Side-chain swaps in a minibinder against a thioredoxin-like protein

The target is a thioredoxin-like fold domain-containing protein from Candidatus Altarchaeales.

Target sequence, possibly a single domain of the protein: MVKLVLYTGTNCPKCPAAHGVVEEVANELGLVNGKDYVVKNIDDEEVMIEALQNQVASTPAIVINNEVAFIGDVPSKEELLKKLK

Starting minibinder sequence: MRFRLRKTKEYIALTVFADNSNIKDLVLAFLKIYKNGRSRYQFAIAIGGKKGITIEFLSEKTFRKKAKEVAKYFKDRKKFLKLFKKFMKLVNQ

Co-folded model of the target and the binder:
Amino acid sequence: MVKLVLYTGTNCPKCPAAHGVVEEVANELGLVNGKDYVVKNIDDEEVMIEALQNQVASTPAIVINNEVAFIGDVPSKEELLKKLK
Amino acid sequence: MRFRLRKTKEYIALTVFADNSNIKDLVLAFLKIYKNGRSRYQFAIAIGGKKGITIEFLSEKTFRKKAKEVAKYFKDRKKFLKLFKKFMKLVNQ
Repeated sequence: MVKLVLYTGTNCPKCPAAHGVVEEVANELGLVNGKDYVVKNIDDEEVMIEALQNQVASTPAIVINNEVAFIGDVPSKEELLKKLK
Repeated sequence: MRFRLRKTKEYIALTVFADNSNIKDLVLAFLKIYKNGRSRYQFAIAIGGKKGITIEFLSEKTFRKKAKEVAKYFKDRKKFLKLFKKFMKLVNQ
């Protein structure tokens, strides 16, 4: 079972694009929001601490199965698909 | 300028908020991180900015130095340094 977390923030210019890539890939693979992936905003203190505990140094960040896959940039659809295999 | 010092089972954090907002200007943290089924405590500094947040994981020595450097730019520097001393006291418990 895949577990993907997208960490975002309010003052994050790249985050909308990262969200779009995640949604595009999720639609292609049949991943369900809230089940197979979630989007979390670091403006919430508990989310911020969670991100730090996963050694997330920047937003956007994508953590897949508790392993950081992408930090601080927007992956291509192809790059994200490769990490989910 | 608002400050929050918080201790939980997993972390100690001193947060500095932008005036009249919930936006975080700075987070000083000592937190339990998890890797490969193990945990250890690590110092971290998170600095808020126009392009989002920047995070550094630091040794205690570098963490203390950087905390004092950023404090120079706070209006309420005296209050921040008092809370930082309390933060470090909690770390050393």

Every structure and every effect on binding described here comes from computation, and none has been measured.

1. The first design swaps K to Y at position 51, in a binder loop where the lysine grazes target N11 and P13. The predicted effect is negative, and the starting sequence remains the current lead. The variant cannot be placed reliably on the target, so its contacts are unknown. A bulky ring may be awkward in this loop.

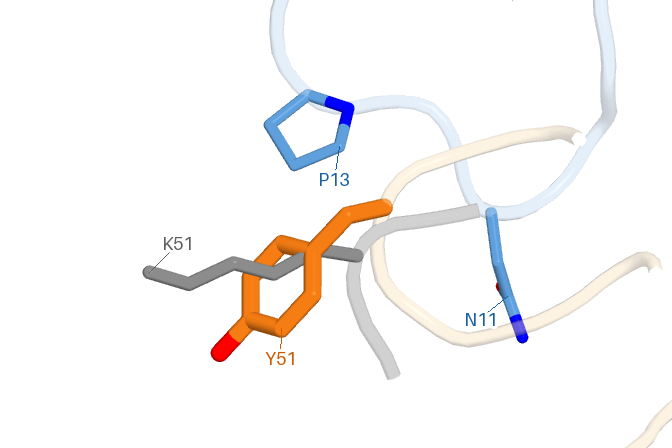
K to Y at binder position 51 beside target N11 and P13, with the old side chain gray, the new one orange and the target's residues blue. Only one of the repeated predictions is pictured each time, with dashes for its possible hydrogen bonds; a bond that most other predictions lack is treated as absent in the text.

2. Three swaps come together: K to I at position 24, K to E at 32 and A to V at 46. Binder K24 hydrogen-bonds to the backbone of target D43 and rests against E45 and M48, the K32 backbone bonds to target Q53, and A46 brushes target M48. The design underperforms in silico and is dropped. No dependable binding geometry emerges, and the loss cannot be assigned to one swap.

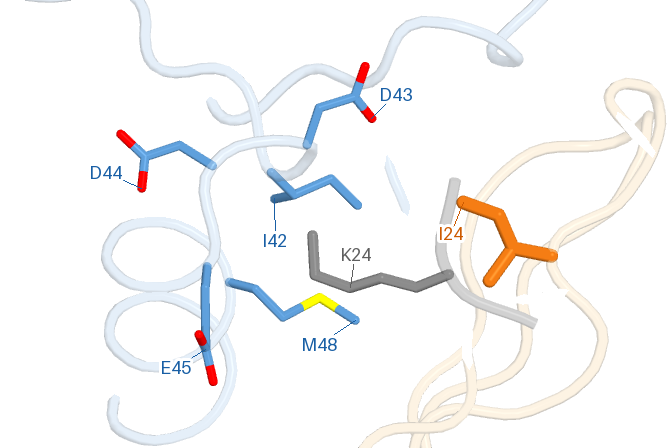
K to I at position 24, overlaid on the earlier design's pose, near target D43, E45 and M48.

3. In the binder's fifth strand, I to Y at position 53 replaces a side chain lying against target I42 and M48. This is predicted to be advantageous, and the design becomes the current lead. Tyrosine keeps both contacts and adds a hydrogen bond to target D43. A nonpolar ring with a polar tip probably suits a hydrophobic patch bordered by an acid.

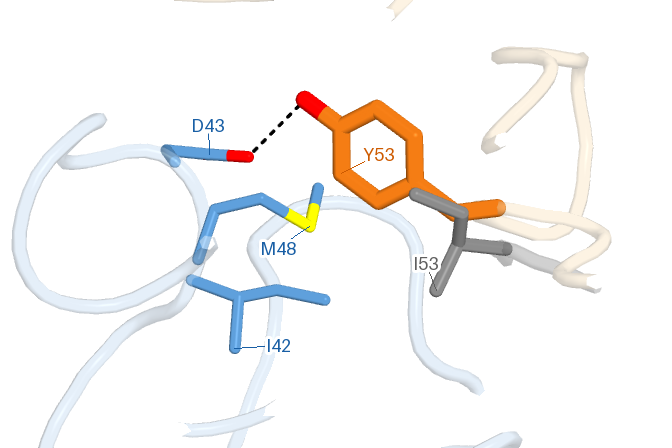
I to Y at position 53, with target I42, D43 and M48.

4. The swap R to S at position 40 alters a fourth-strand residue that only skims target Q55. A large predicted loss follows, and arginine stays. The variant has no reliable placement, and so faint an original contact does not explain the size of the effect.

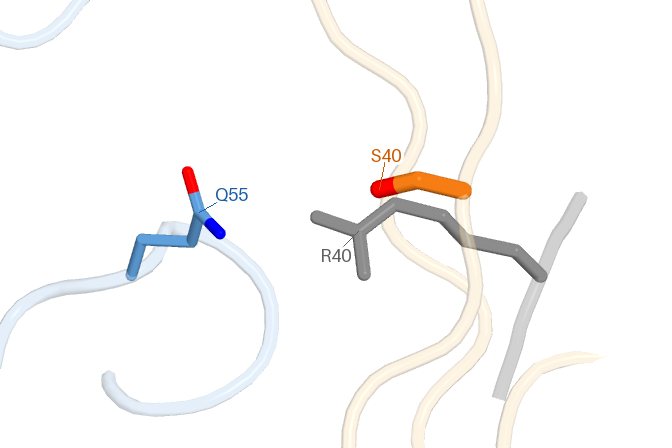
R to S at position 40, beside target Q55.

5. Next comes G to Q at position 52, a loop glycine whose backbone hydrogen-bonds to that of target N11. The swap is predicted to be severely damaging and is discarded. The modelled complex is too uncertain to inspect. Glycine allows backbone angles that other residues resist, and the loop may need them to reach target N11.

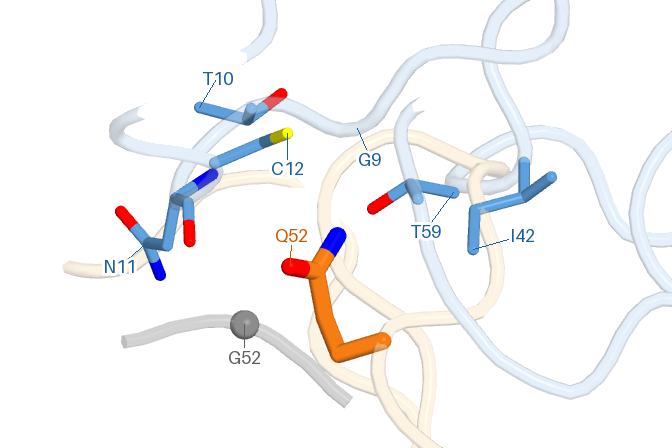
G to Q at position 52, overlaid on the earlier design's pose, near target T10, N11, C12 and I42.

6. This design combines E to L at position 10, L to F at 31 and G to N at 52. Binder E10 grazes target Q53, L31 sits against target L52 and Q53, and G52 makes its backbone bond to target N11. The predicted effect is strongly negative, leaving the current lead in place. No trustworthy complex results. Design 5 makes the missing glycine a suspect, although no swap is isolated here.

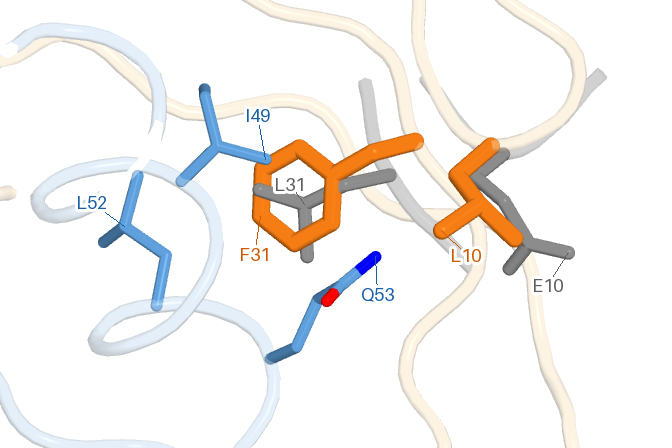
L to F at position 31 and E to L at 10, with target I49, L52 and Q53.

7. The swaps are R to G at position 4, E to F at 10 and I to S at 55. Binder R4 forms a salt bridge with target E45, E10 lightly meets target Q53, and I55 presses against target L52 and A57. The design underperforms badly in silico and is set aside. Its placement is uncertain. Losing a charge pair and a hydrophobic contact could both matter, as could putting glycine in a strand.

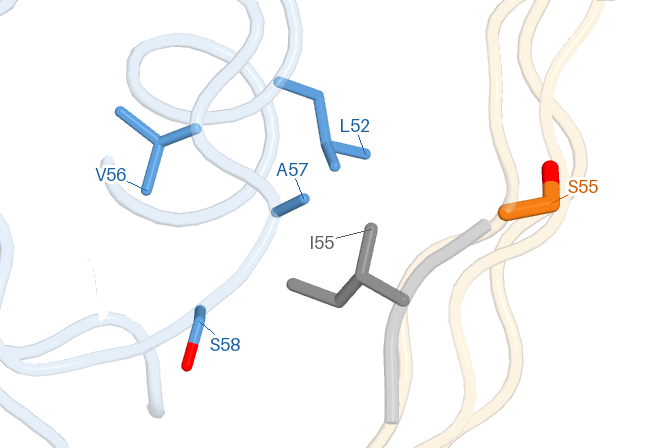
I to S at position 55, overlaid on the earlier design's pose, near target L52, V56, A57 and S58.

8. In the first strand, R to K at position 6 replaces an arginine that forms salt bridges with target E45 and E46. The swap is predicted to be tolerated, but is not carried forward. Lysine only brushes target E45, and binder K24 and Y53 lose their hydrogen bonds to target D43. New contacts between binder Y34 and target Q53, including a backbone hydrogen bond, may compensate.

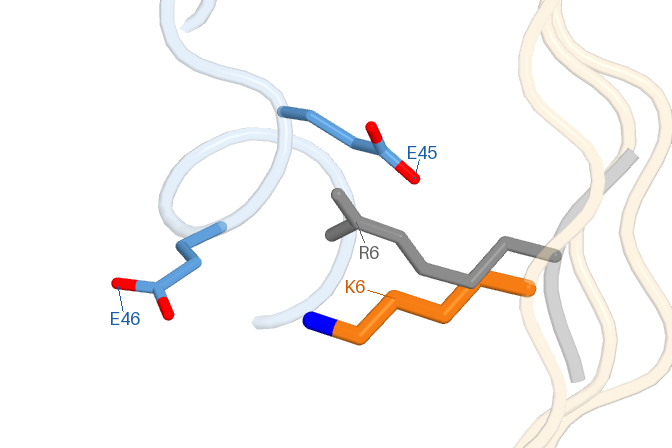
R to K at position 6, with target E45 and E46.

9. The swap K to P at position 24 changes the loop residue that bonds to the backbone of target D43 and leans on E45. The result is a predicted gain, and this design takes over as the current lead. Proline keeps the E45 contact, while binder T15 meets target E45, I23 meets target D43, and Y34 makes a backbone bond to target Q53. Binder positions 24 and 53 no longer hydrogen-bond to target D43. Proline may hold the loop in a shape that more than repays those bonds.

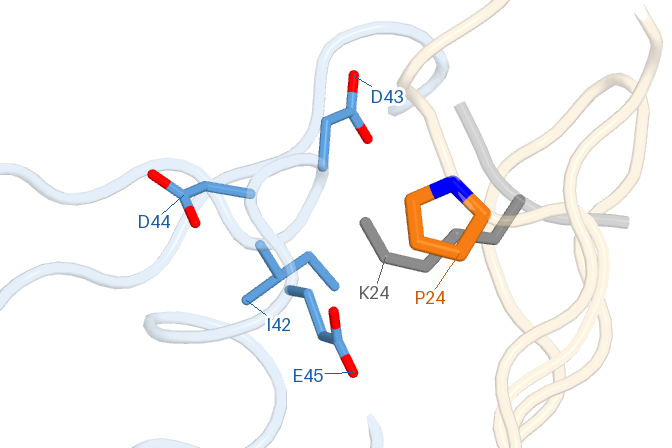
K to P at position 24, beside target I42, D43, D44 and E45.

10. Here L to N at position 31 accompanies G to Y at 49 and F to M at 57. Binder L31 contacts target L52 and Q53, G49 skims target N11, and F57 spans target L52, Q55, V56 and A57. The predicted loss is large, and none is kept. N31 and Y49 make only faint contact, and M57 retains just target Q55. Uncovering target L52 is a plausible cause, which new polar bonds to target E45 and E46 apparently cannot offset.

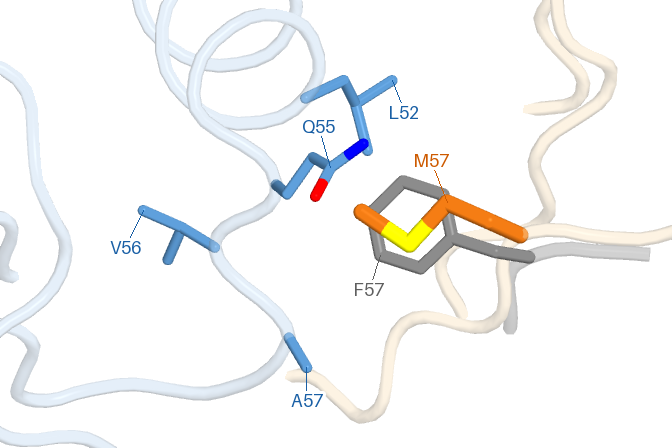
F to M at position 57, with target L52, Q55, V56 and A57.

11. With K to V at position 51, the lysine grazing target N11 and P13 is replaced again. The swap is predicted to be damaging, so lysine stays. Valine settles against target P13, but binder A44 loses target L52 and F57 loses target V56. A side chain branched close to the backbone may shift the loop at the expense of neighboring strands.

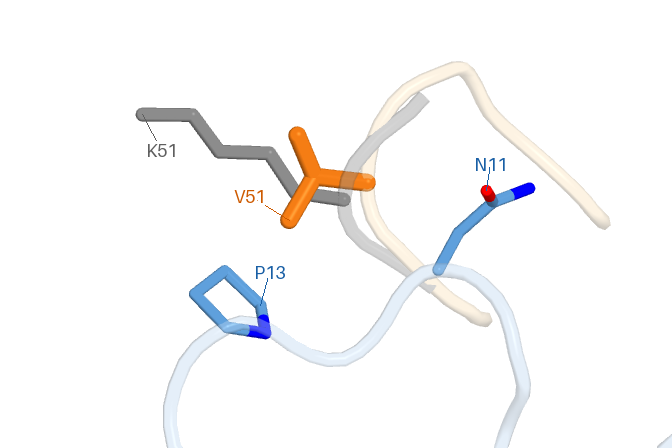
K to V at position 51, beside target N11 and P13.

12. The third-strand swap Y to L at position 34 involves a residue whose backbone bonds to that of target Q53. The predicted effect is neutral, and the current lead stands. Leucine loses the bond and retains only a light touch, suggesting that this contact contributes little.

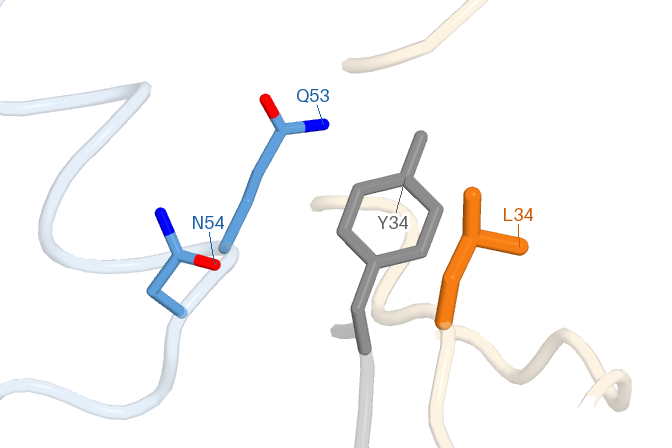
Y to L at position 34, near target Q53 and N54.

13. This design joins Y to Q at position 11, K to E at 50 and I to M at 55. Binder Y11 rests on target I49, K50 brushes target N11, and I55 contacts target L52 and A57. The set is predicted to be tolerated and does not displace the current lead. Q11 keeps target I49 and hydrogen-bonds to Q53, E50 stays peripheral, and M55 adds target M48 to the earlier contacts. Preserved hydrophobic coverage probably explains the even result.

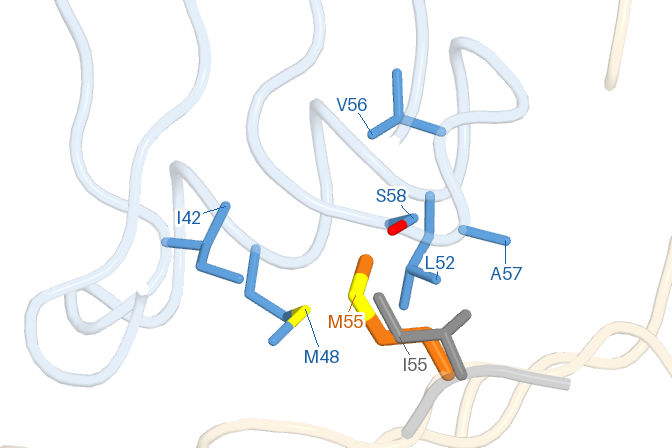
I to M at position 55, with target M48, L52 and A57 among the residues shown.

14. The swaps are L to F at position 31, Y to E at 41 and G to R at 48. Binder L31 lies against target L52 and Q53, while the other two have no consistent target contact. The design outperforms the current lead in silico and replaces it. F31 keeps both contacts, E41 makes no stable one, and R48 just reaches target N11, while binder E10, K32 and I33 lose interactions with target Q53. These contacts do not explain the gain, and no single swap can take the credit.

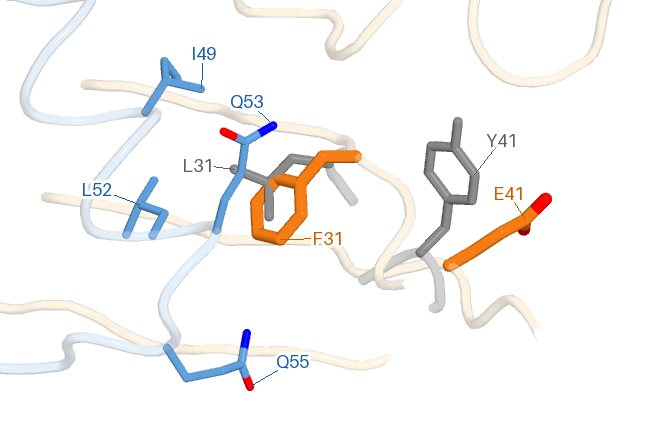
L to F at position 31 and Y to E at 41, with target I49, L52, Q53 and Q55.

15. The swap R to E at position 4 reverses the charge of a residue salt-bridged to target E45. The predicted effect is negative, and arginine is retained. Glutamate sits close to that same acid, and binder T15 and P24 no longer lie against it, although R6 gains a salt bridge to it. Repulsion between like charges is the likely reason.

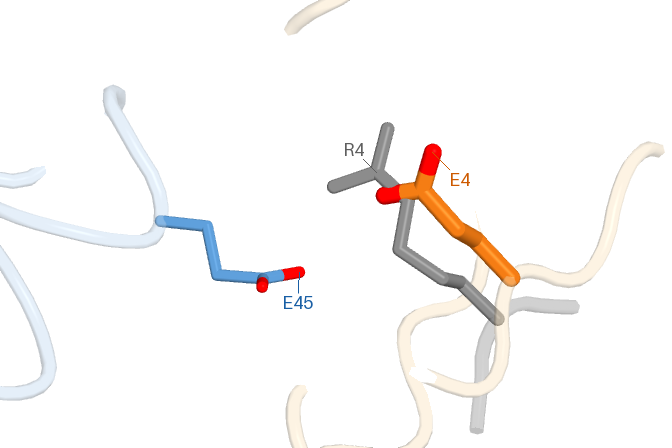
R to E at position 4, beside target E45.

16. In the current lead, binder K51 rests against target P13, and this design swaps K to M at position 51. Predicted binding is essentially unchanged, so lysine remains. Methionine makes the same contact. Taken with designs 1 and 11, this suggests that a flexible, unbranched chain matters more here than charge.

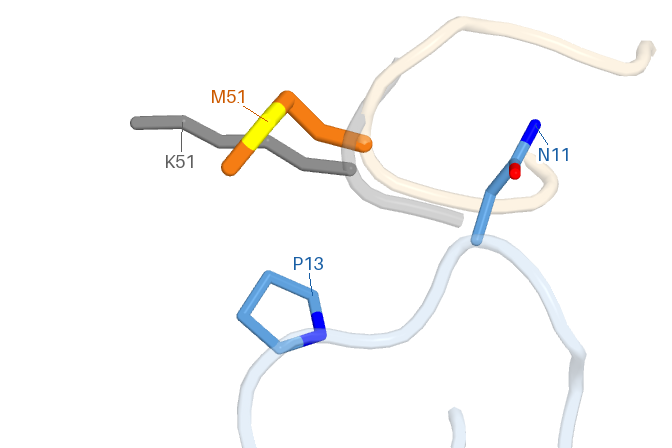
K to M at position 51, beside target N11 and P13.

17. The swap P to G at position 24 replaces the proline lying against target E45. It brings a predicted loss and is not kept. Glycine makes no lasting contact with the target. The missing side chain and a looser loop may both contribute.

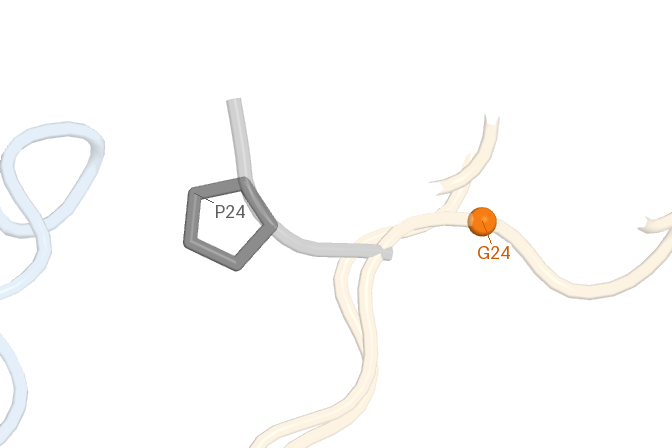
P to G at position 24, with the old binder overlaid on the new pose and no target residue near enough to draw.

18. In the fourth strand, R to Y at position 48 changes a residue at the fringe of target N11. The design underperforms in silico, and arginine stays. Tyrosine meets that asparagine more fully and binder I23 reaches target T10. At target E45, binder T15 and P24 give way to polar bonds from R6 and Y11. The closer local fit may come at the cost of packing elsewhere.

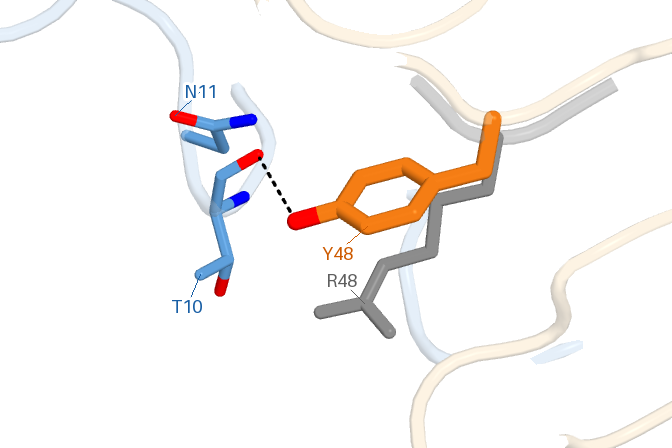
R to Y at position 48, near target T10 and N11.

19. This design combines I to R at position 23, F to I at 31 and Q to G at 42. Binder I23 contacts target D43, F31 covers target L52 and Q53, and Q42 grazes target Q55. The combination is predicted to be damaging and is dropped. R23 gains target T10 and a salt bridge with D43, and I31 adds target I49, but G42 loses contact and the G49 backbone loses its bond to target N11. That lost bond, the missing ring or a glycine within a strand could each be responsible.

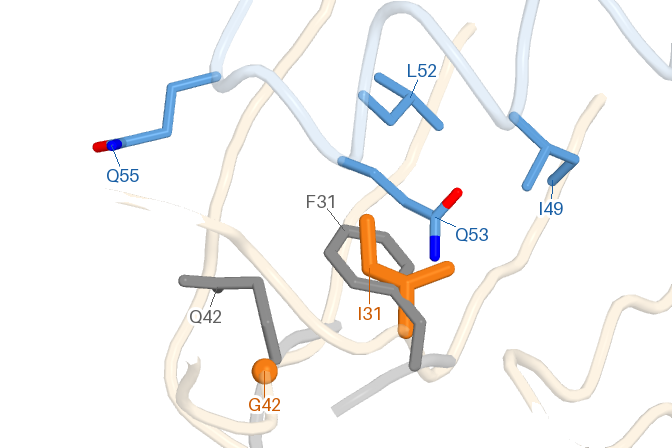
F to I at position 31 and Q to G at 42, with target I49, L52, Q53 and Q55.

The best design overall is design 14, a large predicted gain over the start with a confidently modelled interface. It carries K to P at position 24, L to F at 31, Y to E at 41, G to R at 48 and I to Y at 53.

Final sequence: MRFRLRKTKEYIALTVFADNSNIPDLVLAFFKIYKNGRSREQFAIAIRGKKGYTIEFLSEKTFRKKAKEVAKYFKDRKKFLKLFKKFMKLVNQ

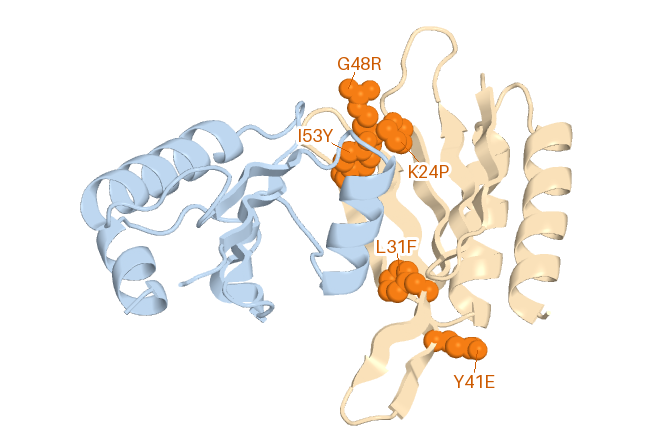
The whole final complex, with the target pale blue, the binder pale orange and side chains that differ from the start as orange spheres.

The predictions favor a binder whose strands cover the target's helical M48, I49 and L52 with nonpolar side chains. Binder V27, A46 and Y53 meet target M48, Y11 meets target I49, and F31, A44, I55 and F57 surround target L52. Tyrosine is preferred to isoleucine at position 53. Large hydrophobic residues appear to suit positions 31, 55 and 57, although that evidence comes only from combined swaps.

Around this core, the predictions favor positive residues at binder positions 4 and 6, facing target E45 and E46, and proline at 24. Near target N11 and P13, they favor glycine at binder position 52, lysine or methionine at 51, and arginine over tyrosine at 48. Binder R40 is worth keeping despite its slight contact. The predicted liabilities are an acid at position 4, glycine at 24, serine at 40, valine or tyrosine at 51, a side chain at 52 and, less certainly, small polar residues over target L52.